# Sequence variants of an antibody Fv against ribosomal silencing factor RsfS

The starting design was an antibody Fv modelled against the ribosomal silencing factor RsfS from unclassified Acidobacteriota. It sat across a patch of helix, strand and loop, with the heavy chain supplying most of the interface. All structures and outcomes here came from computation, and none was measured in an experiment.

Target sequence: MRLPVPLDVAVRAALGRKAEDVVVLDLRKAADFADYFVLISGGNQRQLVAIADAVLDALRAEGRRPGHLAGYPRQEWILLDYGGFVVHVFTPRTRAFYDLERLWGGATRVEVAG

Starting design: VH: QITLKESGPTLVKPTQTLTLTCTFSGFSINPLLDDFSWIRQPPGKALEWLALIILYGNNSNNPSLKSRLTVTKDTSKNQVVLTMTNMDPVDTATYYCARFEFEEGFTYWGQGTLVTVSS VL: DIQMTQSPSSLSTSVGDRVTITCRASQGDIDYPAWYQQKPGKAPKLLIYETSTLYSGVASRFSGSGSGTDFTFTISSLQPEDVATYFCQQVRGNQFTFGQGTKLEIK

A model of the two together, with the target as the first chain:
């Protein structure tokens, strides 16, 4: 599955900061709030901030800014809402707790190498 | 000052549906990060978690009660609403709403409202 | 489902005494063990989260410890205002369980 350009930019920026378990959920048939979620794991709070900063910088270079930015500088979960897609950066503990893949089980998932 | 307040009926007959509203003061609900929970306590007994509501109104419900519970957010009114069907005398309890914060737990609680289920 | 068993169910002791309450989970791999204080007619109040971290504004005489399935809550020197029921709480996945409570009284 080819990713839309902004999602590909975000994913590559995250992988450049050694993000793990990168998953894209295609919500176009499952939800009305966004077209995609990008789910990213980082090992600790410092790495979450580094990943989120890299995504913000890369998308800013593409002329995009988030409409909402939450949890920043949160230590366990950072959310970057770009309208059509939302980037979630978690520690493994927070990701297991919220388990967004289960909550939106009707979404098509695309795993990304990382 | 952040406060939570439960409102709704205090007496319900068996088989009726209970609707309770939790109203927040002192801040607006943030639908992206704000998690809320309903917890009940029968008189003299343990706390029992009922439901957690997160992101865009999705629920995590206590599996023993899941078919009876619906929890919704109304961010325009700063409210979280619990609906519980087919009430029975064993559901007599004080019902609390609480704000859940991932790192800390249930950090802000309402005062609670006693709901009695009887004929 | 995970069950949480608190011990003792009630305790009566003297001002100045050390109080110990234990909480045992029926299964391991639990997250965010926490302790709450509930005074009669009031909502619970968070005291300790993540096993041993004091919540903001909580007196230093309260402490927590433990690992795996066994957790301990301690009041180092009981004060009159500590008369309450104490609950442990854990989360596994996105579901929560409370212990049955420990009622603490002063002799």
């Amino acid at each position: 599955m080819r990713l839309p350009v902004p999602l590909d930019v975000a994913v590559r920026a995250a992988l450049g900061r050694k993000a793990e378990d990168v998953v894209v959920l295609d919500l176009r048939k499952a939800a009305d709030f966004a077209d995609y979620f990008v789910l990213i794991s980082g090992g600790n709070q410092r790495q979450l901030v580094a990943i989120a900063d890299a995504v913000l910088d890369a998308l800013r270079a593409e002329g995009r800014r988030p409409g909402h930015l939450a949890g920043y500088p949160r230590q366990e979960w950072i959310l970057l809402d770009y309208g059509g897609f939302v980037v979630h950066v978690f520690t493994p503990r927070t990701r297991a707790f919220y388990d967004l893949e289960r909550l939106w089980g009707g979404a098509t998932r695309v795993e990304v190498a990382g | 000052q952040i406060t939570l307040k439960e409102s709704g009926p205090t007496l319900v007959k068996p088989t009726q549906t209970l609707t309770l509203t939790c109203t927040f003061s002192g801040f607006s609900i943030n639908p992206l990060l704000d998690d809320f929970s309903w917890i009940r306590q029968p008189p003299g007994k343990a706390l029992e978690w009922l439901a957690l509501i997160i992101l865009y109104g999705n629920n995590s419900n206590n599996p023993s009660l899941k078919s009876r519970l619906t929890v919704t957010k109304d961010t325009s009114k700063n409210q979280v609403v619990l609906t519980m069907t087919n009430m029975d005398p064993v559901d007599t309890a004080t019902y609390y709403c609480a704000r859940f914060e991932f790192e800390e737990g249930f950090t802000y609680w309402g005062q609670g409202t006693l709901v009695t289920v009887s004929s | 489902d995970i069950q949480m068993t608190q011990s003792p169910s009630s305790l009566s002791t003297s001002v100045g005494d050390r109080v110990t309450i234990t909480c045992r989970a029926s299964q391991g791999d639990i997250d965010y063990p926490a302790w709450y204080q509930q005074k009669p007619g009031k909502a619970p109040k968070l005291l300790i989260y993540e096993t041993s971290t004091l919540y903001s504004g909580v007196a230093s005489r309260f402490s927590g410890s433990g690992s795996g399935t066994d957790f301990t809550f301690t009041i180092s020197s009981l004060q009159p205002e500590d008369v309450a029921t104490y609950f442990c709480q854990q989360v596994r996945g996105n579901q929560f369980t409370f212990g049955q409570g420990t009622k603490l009284e002063i002799k």

Numbering is sequential along each chain and follows no antibody scheme. Binder residues are marked heavy or light, and all others belong to the target.

In the starting model, the target's helical F97 was surrounded by heavy L52, heavy F100, heavy F102, light V91, light N94 and light F96. Its neighbor Y98 formed a hydrogen bond with heavy D35, and R93 made a salt bridge with light E50. Heavy L32 and heavy L33 lay against H68, A70, W77 and L79, while the second heavy-chain binding loop, CDR-H2, reached toward F33, L103 and W104. Each candidate was compared with the parent sequence, meaning the best design up to that point.

(1) The first candidate changed heavy N to G at position 58, and predicted affinity rose. In CDR-H2, the asparagine had rested against target W104, which glycine only grazed. Elsewhere, light N94 gained a hydrogen bond to the backbone of target F97. Glycine has no side chain and allows unusual backbone angles, so it may have let the loop settle more comfortably. The mutation was carried forward.

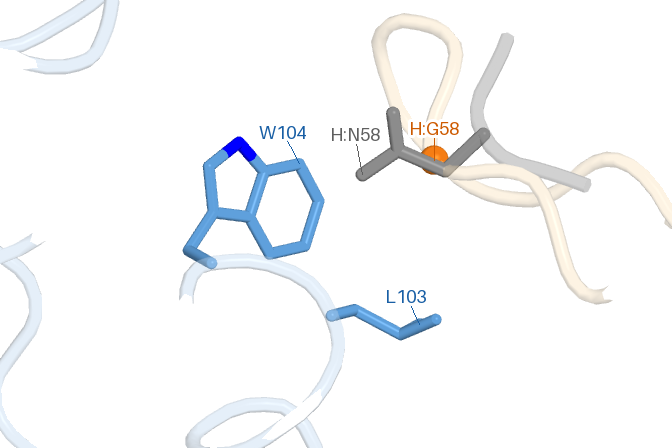
Heavy N to G at position 58 is shown near target L103 and W104, with the old side chain in gray, the new residue in orange and target residues in blue. Only one of the repeated predictions is pictured each time, with dashes for its possible hydrogen bonds; the description keeps to bonds found in a majority of the models.

(2) Heavy E to P at position 103, in CDR-H3, was predicted to boost binding. The glutamate had formed a salt bridge with target R74 but also lay near the negatively charged E76. Proline gave up both interactions and leaned on R93. Heavy Y56 gained contact with target F37 and V86, and heavy L33 with L79, although heavy L55 and light Y32 lost contacts. Relief of charge repulsion, a stiffer loop, or both could explain the gain. This candidate became the parent sequence.

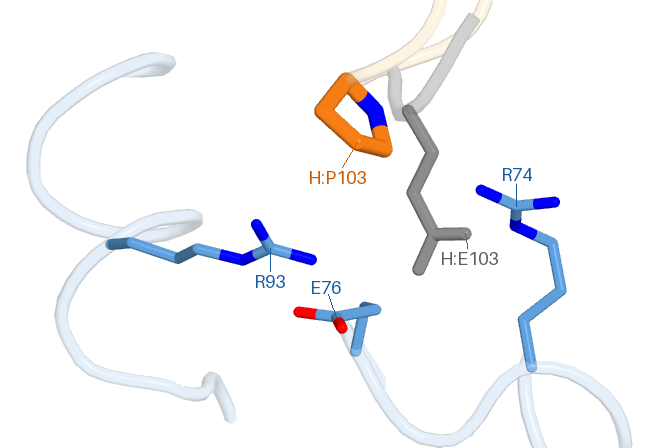
Heavy E to P at position 103 is shown with target R74, E76 and R93.

(3) With heavy N to V at position 30, predicted affinity stayed about level. This CDR-H1 asparagine had only brushed target A70, and valine made no consistent contact. The position seemed too peripheral for the swap to matter, and the parent sequence was kept.

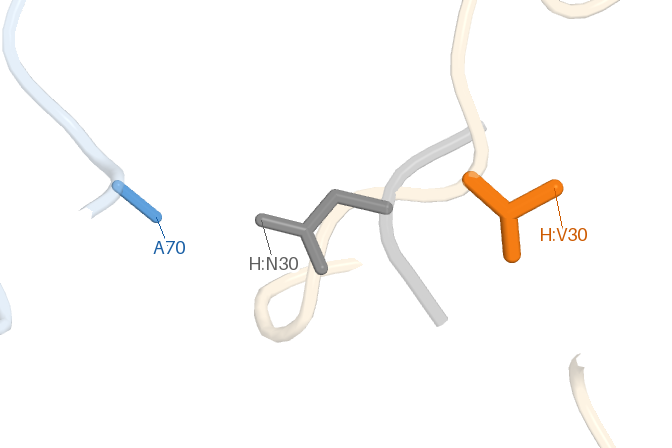
Heavy N to V at position 30 is shown with target A70.

(4) This candidate combined heavy Y to N at position 56, heavy G to R at position 58 and heavy F to W at position 100. Predicted affinity fell sharply. The tyrosine had nestled among target F33, F37, V86 and W104 and formed a hydrogen bond with D81, whereas asparagine kept only F33. Arginine added a salt bridge to target D32 and contact with L103 and W104, and tryptophan stayed against F97. Lost aromatic packing at heavy position 56 and crowding at heavy position 58 were plausible causes, but the effects could not be separated. None of the mutations was retained.

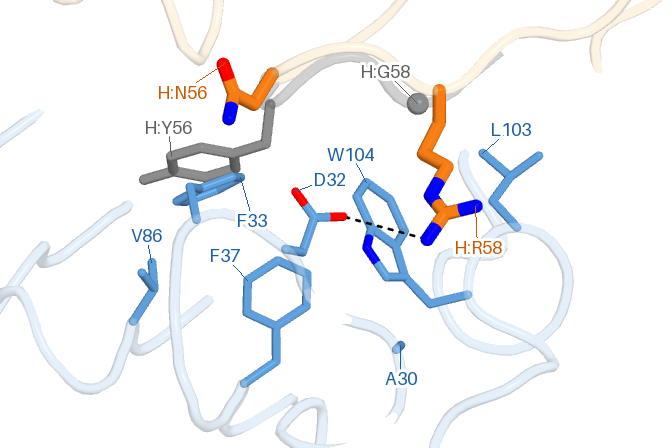
Heavy Y to N at position 56 and heavy G to R at position 58 are shown with target residues including D32, F33, F37, V86, L103 and W104.

(5) Changing heavy G to F at position 58 was predicted to diminish binding. Phenylalanine lay against target L103 and W104, where glycine had made almost no contact. Other contacts shifted in both directions, and the losses included heavy L52 against target F97 and a hydrogen bond from light N94 to target R102. The ring may have gained its local contacts at the expense of the overall fit, so added contact was no guarantee of a better design. Glycine stayed.

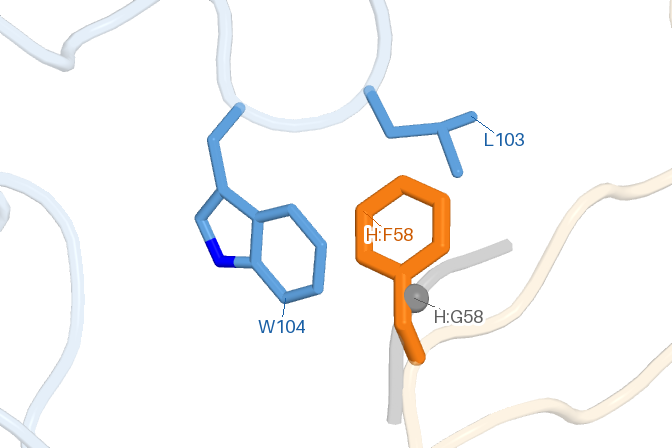
Heavy G to F at position 58 is shown beside target L103 and W104.

(6) After heavy F to I at position 100, predicted affinity fell. The CDR-H3 phenylalanine had pressed against target F97, which the shorter, branched isoleucine scarcely reached. Heavy L52 also lost its contact with that ring. Hydrophobic character alone was apparently insufficient, and the reach of an aromatic side chain probably mattered. The mutation was dropped.

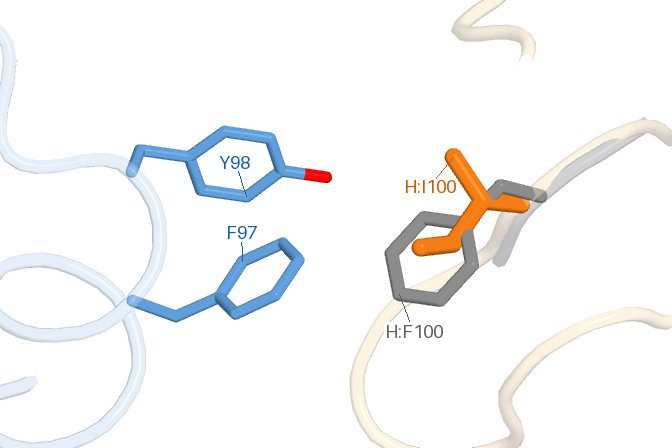
Heavy F to I at position 100 is shown with target F97 and Y98.

(7) Heavy F to D at position 102, light G to V at position 93 and light N to M at position 94 were together predicted to diminish binding. The phenylalanine had spanned target R93, T94, F97 and Y98, with a backbone hydrogen bond to R74. Aspartate kept only Y98 as a packing partner and made a salt bridge with R93. In CDR-L3, valine made only glancing contacts, while methionine replaced the asparagine's hydrogen bonds with nonpolar contact across target F97, Y98 and L103. Taking the ring off the helix was a likely cost, though no candidate tested it alone. The parent sequence stood.

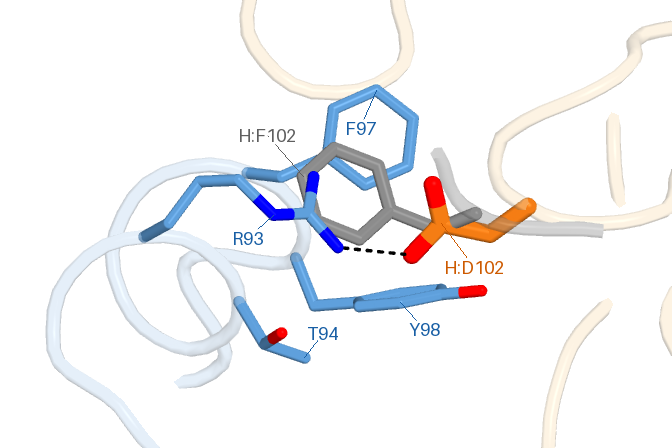
Heavy F to D at position 102 is shown with target R93, T94, F97 and Y98.

(8) Light N to V at position 94 left predicted affinity essentially unchanged. Asparagine had touched target F97 and formed hydrogen bonds with R102 and the backbone of Y98. Valine lost those bonds but sat against both aromatic residues, while heavy L52 and light F96 slipped off target F97. The nonpolar contact may have roughly offset the losses. Valine was not adopted.

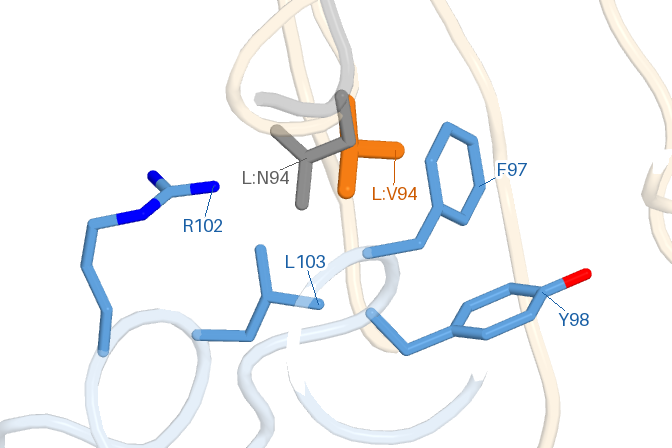
Light N to V at position 94 is shown with target F97, Y98, R102 and L103.

(9) Heavy Y to F at position 56 made no clear difference to predicted binding. Removing the hydroxyl eliminated the hydrogen bond to target D81, but the ring still met F33, F37, V86 and W104. This suggested that the ring's fit in the hydrophobic patch supplied most of the residue's value. The parent sequence kept its tyrosine.

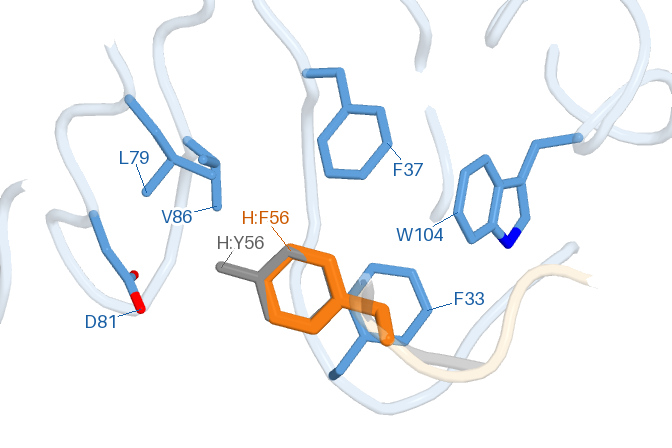
Heavy Y to F at position 56 is shown among target F33, F37, L79, D81, V86 and W104.

(10) The next candidate carried heavy L to M at position 33, heavy Y to H at position 56 and light N to L at position 94. Predicted affinity rose. The longer, flexible methionine kept target A70 and L79 and also reached W77. Histidine retained only F33 of the tyrosine's partners. The light-chain leucine gave up hydrogen bonds to lie against target F97, Y98 and L103. Better hydrophobic coverage of the strands and helix may have outweighed the contacts lost at heavy position 56, although this result could not assign credit. All three mutations entered the parent sequence.

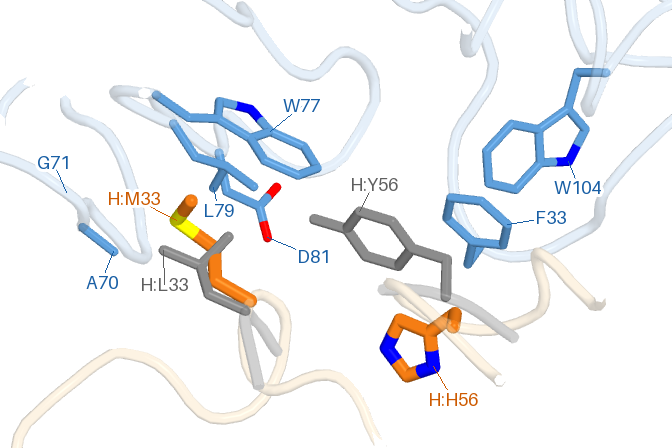
Heavy Y to H at position 56 and heavy L to M at position 33 are shown with target residues including F33, A70, W77, L79, D81 and W104.

(11) Heavy H to Y at position 56 was predicted to boost binding. Where histidine had met only target F33, tyrosine also reached F37, L79, V86 and W104 and restored the hydrogen bond to D81. Its larger ring presumably filled the patch better. Histidine thus appeared to have been a liability within a favorable combination, with the earlier gain coming from heavy M33, light L94 or both. This candidate became the parent sequence.

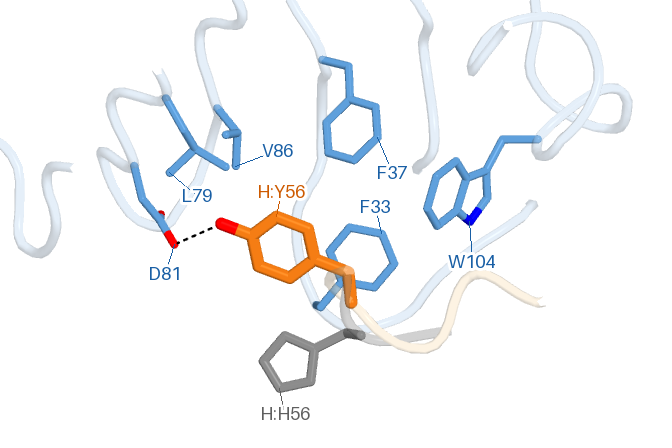
Heavy H to Y at position 56 is shown among target F33, F37, L79, D81, V86 and W104.

(12) With heavy P to Y at position 103, predicted affinity fell steeply. Proline had only skimmed target R74 and R93 in the parent sequence, whereas tyrosine contacted E76 and R93 and formed a hydrogen bond with T94. However, neighboring heavy F102 lost its backbone hydrogen bond to target R74, and heavy Y56 lost contact with L79. Proline's value may therefore have lain in shaping CDR-H3 more than in touching the target. It was retained.

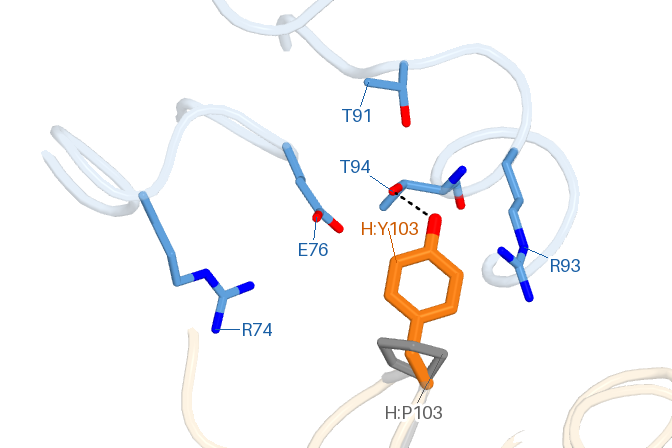
Heavy P to Y at position 103 is shown with target R74, E76, T91, R93 and T94.

(13) Heavy L to F at position 32 had little effect on predicted affinity. Phenylalanine preserved the leucine's contact with target L79 and added H68. This part of CDR-H1 seemed to accept a larger hydrophobic residue without rewarding it, and leucine stayed.

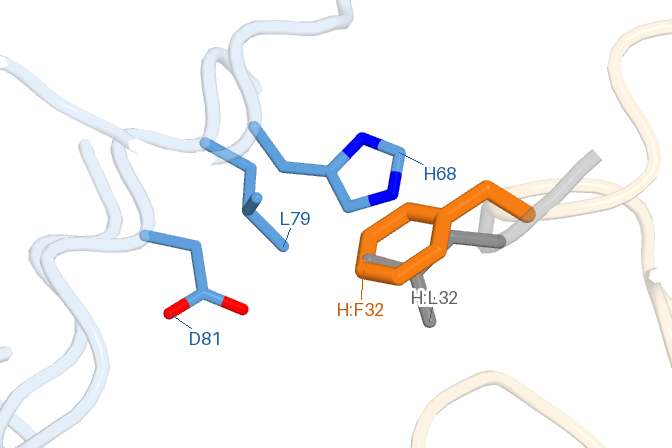
Heavy L to F at position 32 is shown with target H68, L79 and D81.

(14) Heavy Y to I at position 56 was predicted to diminish binding. Of the tyrosine's broad set of partners, isoleucine kept only target F37, and it could not form the hydrogen bond to D81. Since phenylalanine had lacked that bond at no clear cost, the missing ring was the likelier explanation. The mutation was set aside.

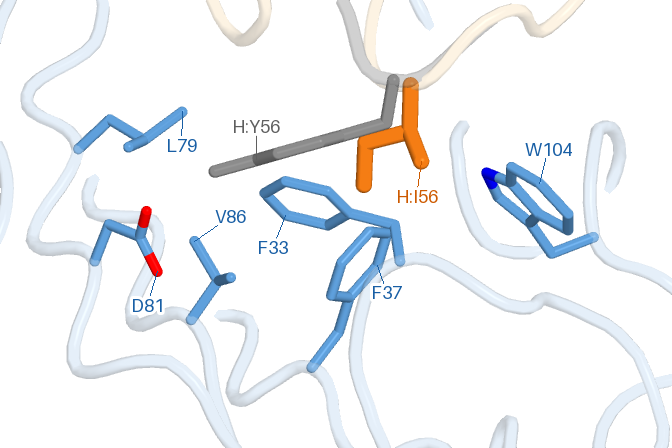
Heavy Y to I at position 56 is shown among target F33, F37, L79, D81, V86 and W104.

(15) Following heavy D to L at position 35, predicted affinity fell. Both side chains touched target Y98, but only the CDR-H1 aspartate formed a hydrogen bond with it. Heavy Y56 also lost contact with target L79. A tyrosine hydroxyl enclosed in an interface generally needs a polar partner, which may explain why a nonpolar residue fared poorly here. Aspartate was kept.

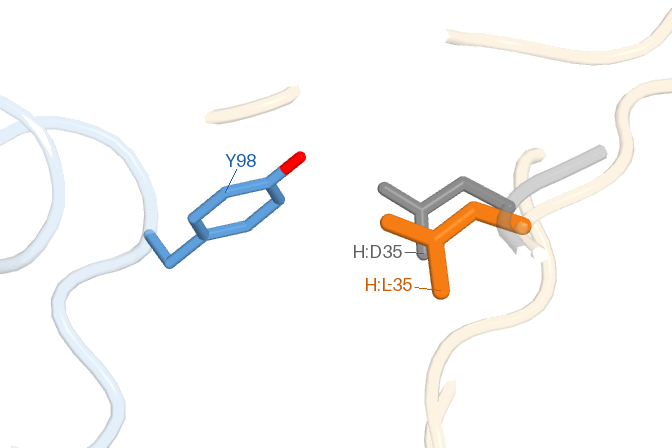
Heavy D to L at position 35 is shown beside target Y98.

(16) Heavy F to Y at position 100 left predicted affinity about where it was. Tyrosine rested against target F97 as phenylalanine had. Taken with the isoleucine result, this suggested that the ring mattered and the hydroxyl was merely tolerated. The parent sequence did not change.

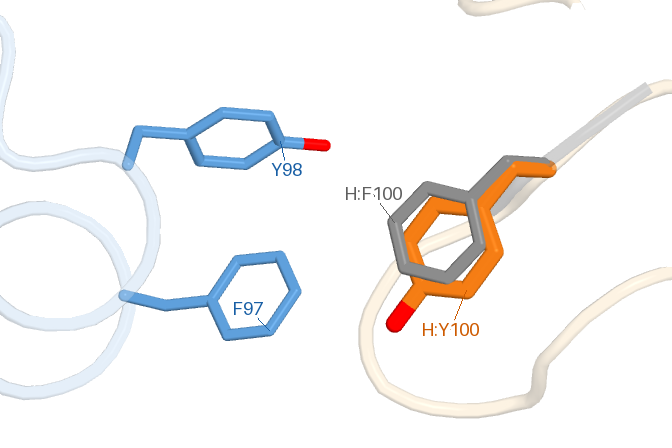
Heavy F to Y at position 100 is shown with target F97 and Y98.

The best design overall was candidate 11, with a confidently modelled interface and a predicted affinity far above that of the starting design. It carried heavy L to M at position 33, heavy N to G at position 58, heavy E to P at position 103 and light N to L at position 94.

Final design: VH: QITLKESGPTLVKPTQTLTLTCTFSGFSINPLMDDFSWIRQPPGKALEWLALIILYGGNSNNPSLKSRLTVTKDTSKNQVVLTMTNMDPVDTATYYCARFEFPEGFTYWGQGTLVTVSS VL: DIQMTQSPSSLSTSVGDRVTITCRASQGDIDYPAWYQQKPGKAPKLLIYETSTLYSGVASRFSGSGSGTDFTFTISSLQPEDVATYFCQQVRGLQFTFGQGTKLEIK

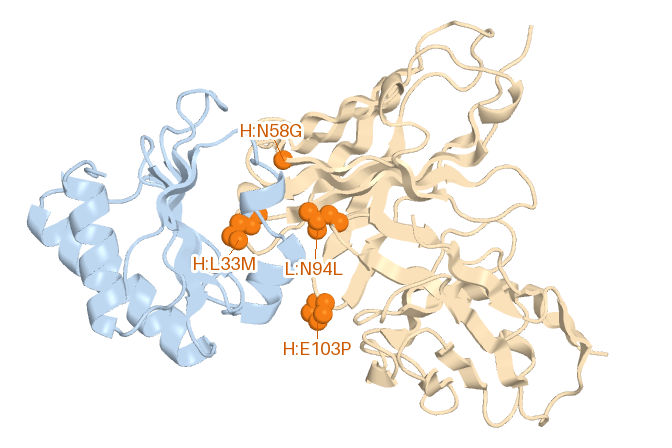
The whole final complex is shown with the target in pale blue, the binder in pale orange and the side chains that differ from the start as orange spheres.

For this face of RsfS, the predictions favored hydrophobic coverage of two main areas. The patch formed by target F33, F37, L79, V86 and W104 was best served by tyrosine or phenylalanine at heavy position 56. The helical surface around target F97 and Y98 preferred either of those rings at heavy position 100, with heavy F102 lying alongside in the best design. Heavy M33 on the strands and light L94 on the helix were favored as a pair. Among polar contacts, heavy D35 was the preferred partner for target Y98. Salt bridges from light E50 to target R93 and from heavy E104 to target R74 appeared in the final model but were not tested.

The predictions also favored glycine at heavy position 58 and proline at heavy position 103, probably for the loop shapes they allowed. They argued against bulky side chains at those two sites, even ones that added contacts, and against glutamate at heavy position 103 beside target E76. They likewise disfavored isoleucine at heavy position 56 or 100, histidine at heavy position 56, and leucine in place of the hydrogen-bonding aspartate at heavy position 35.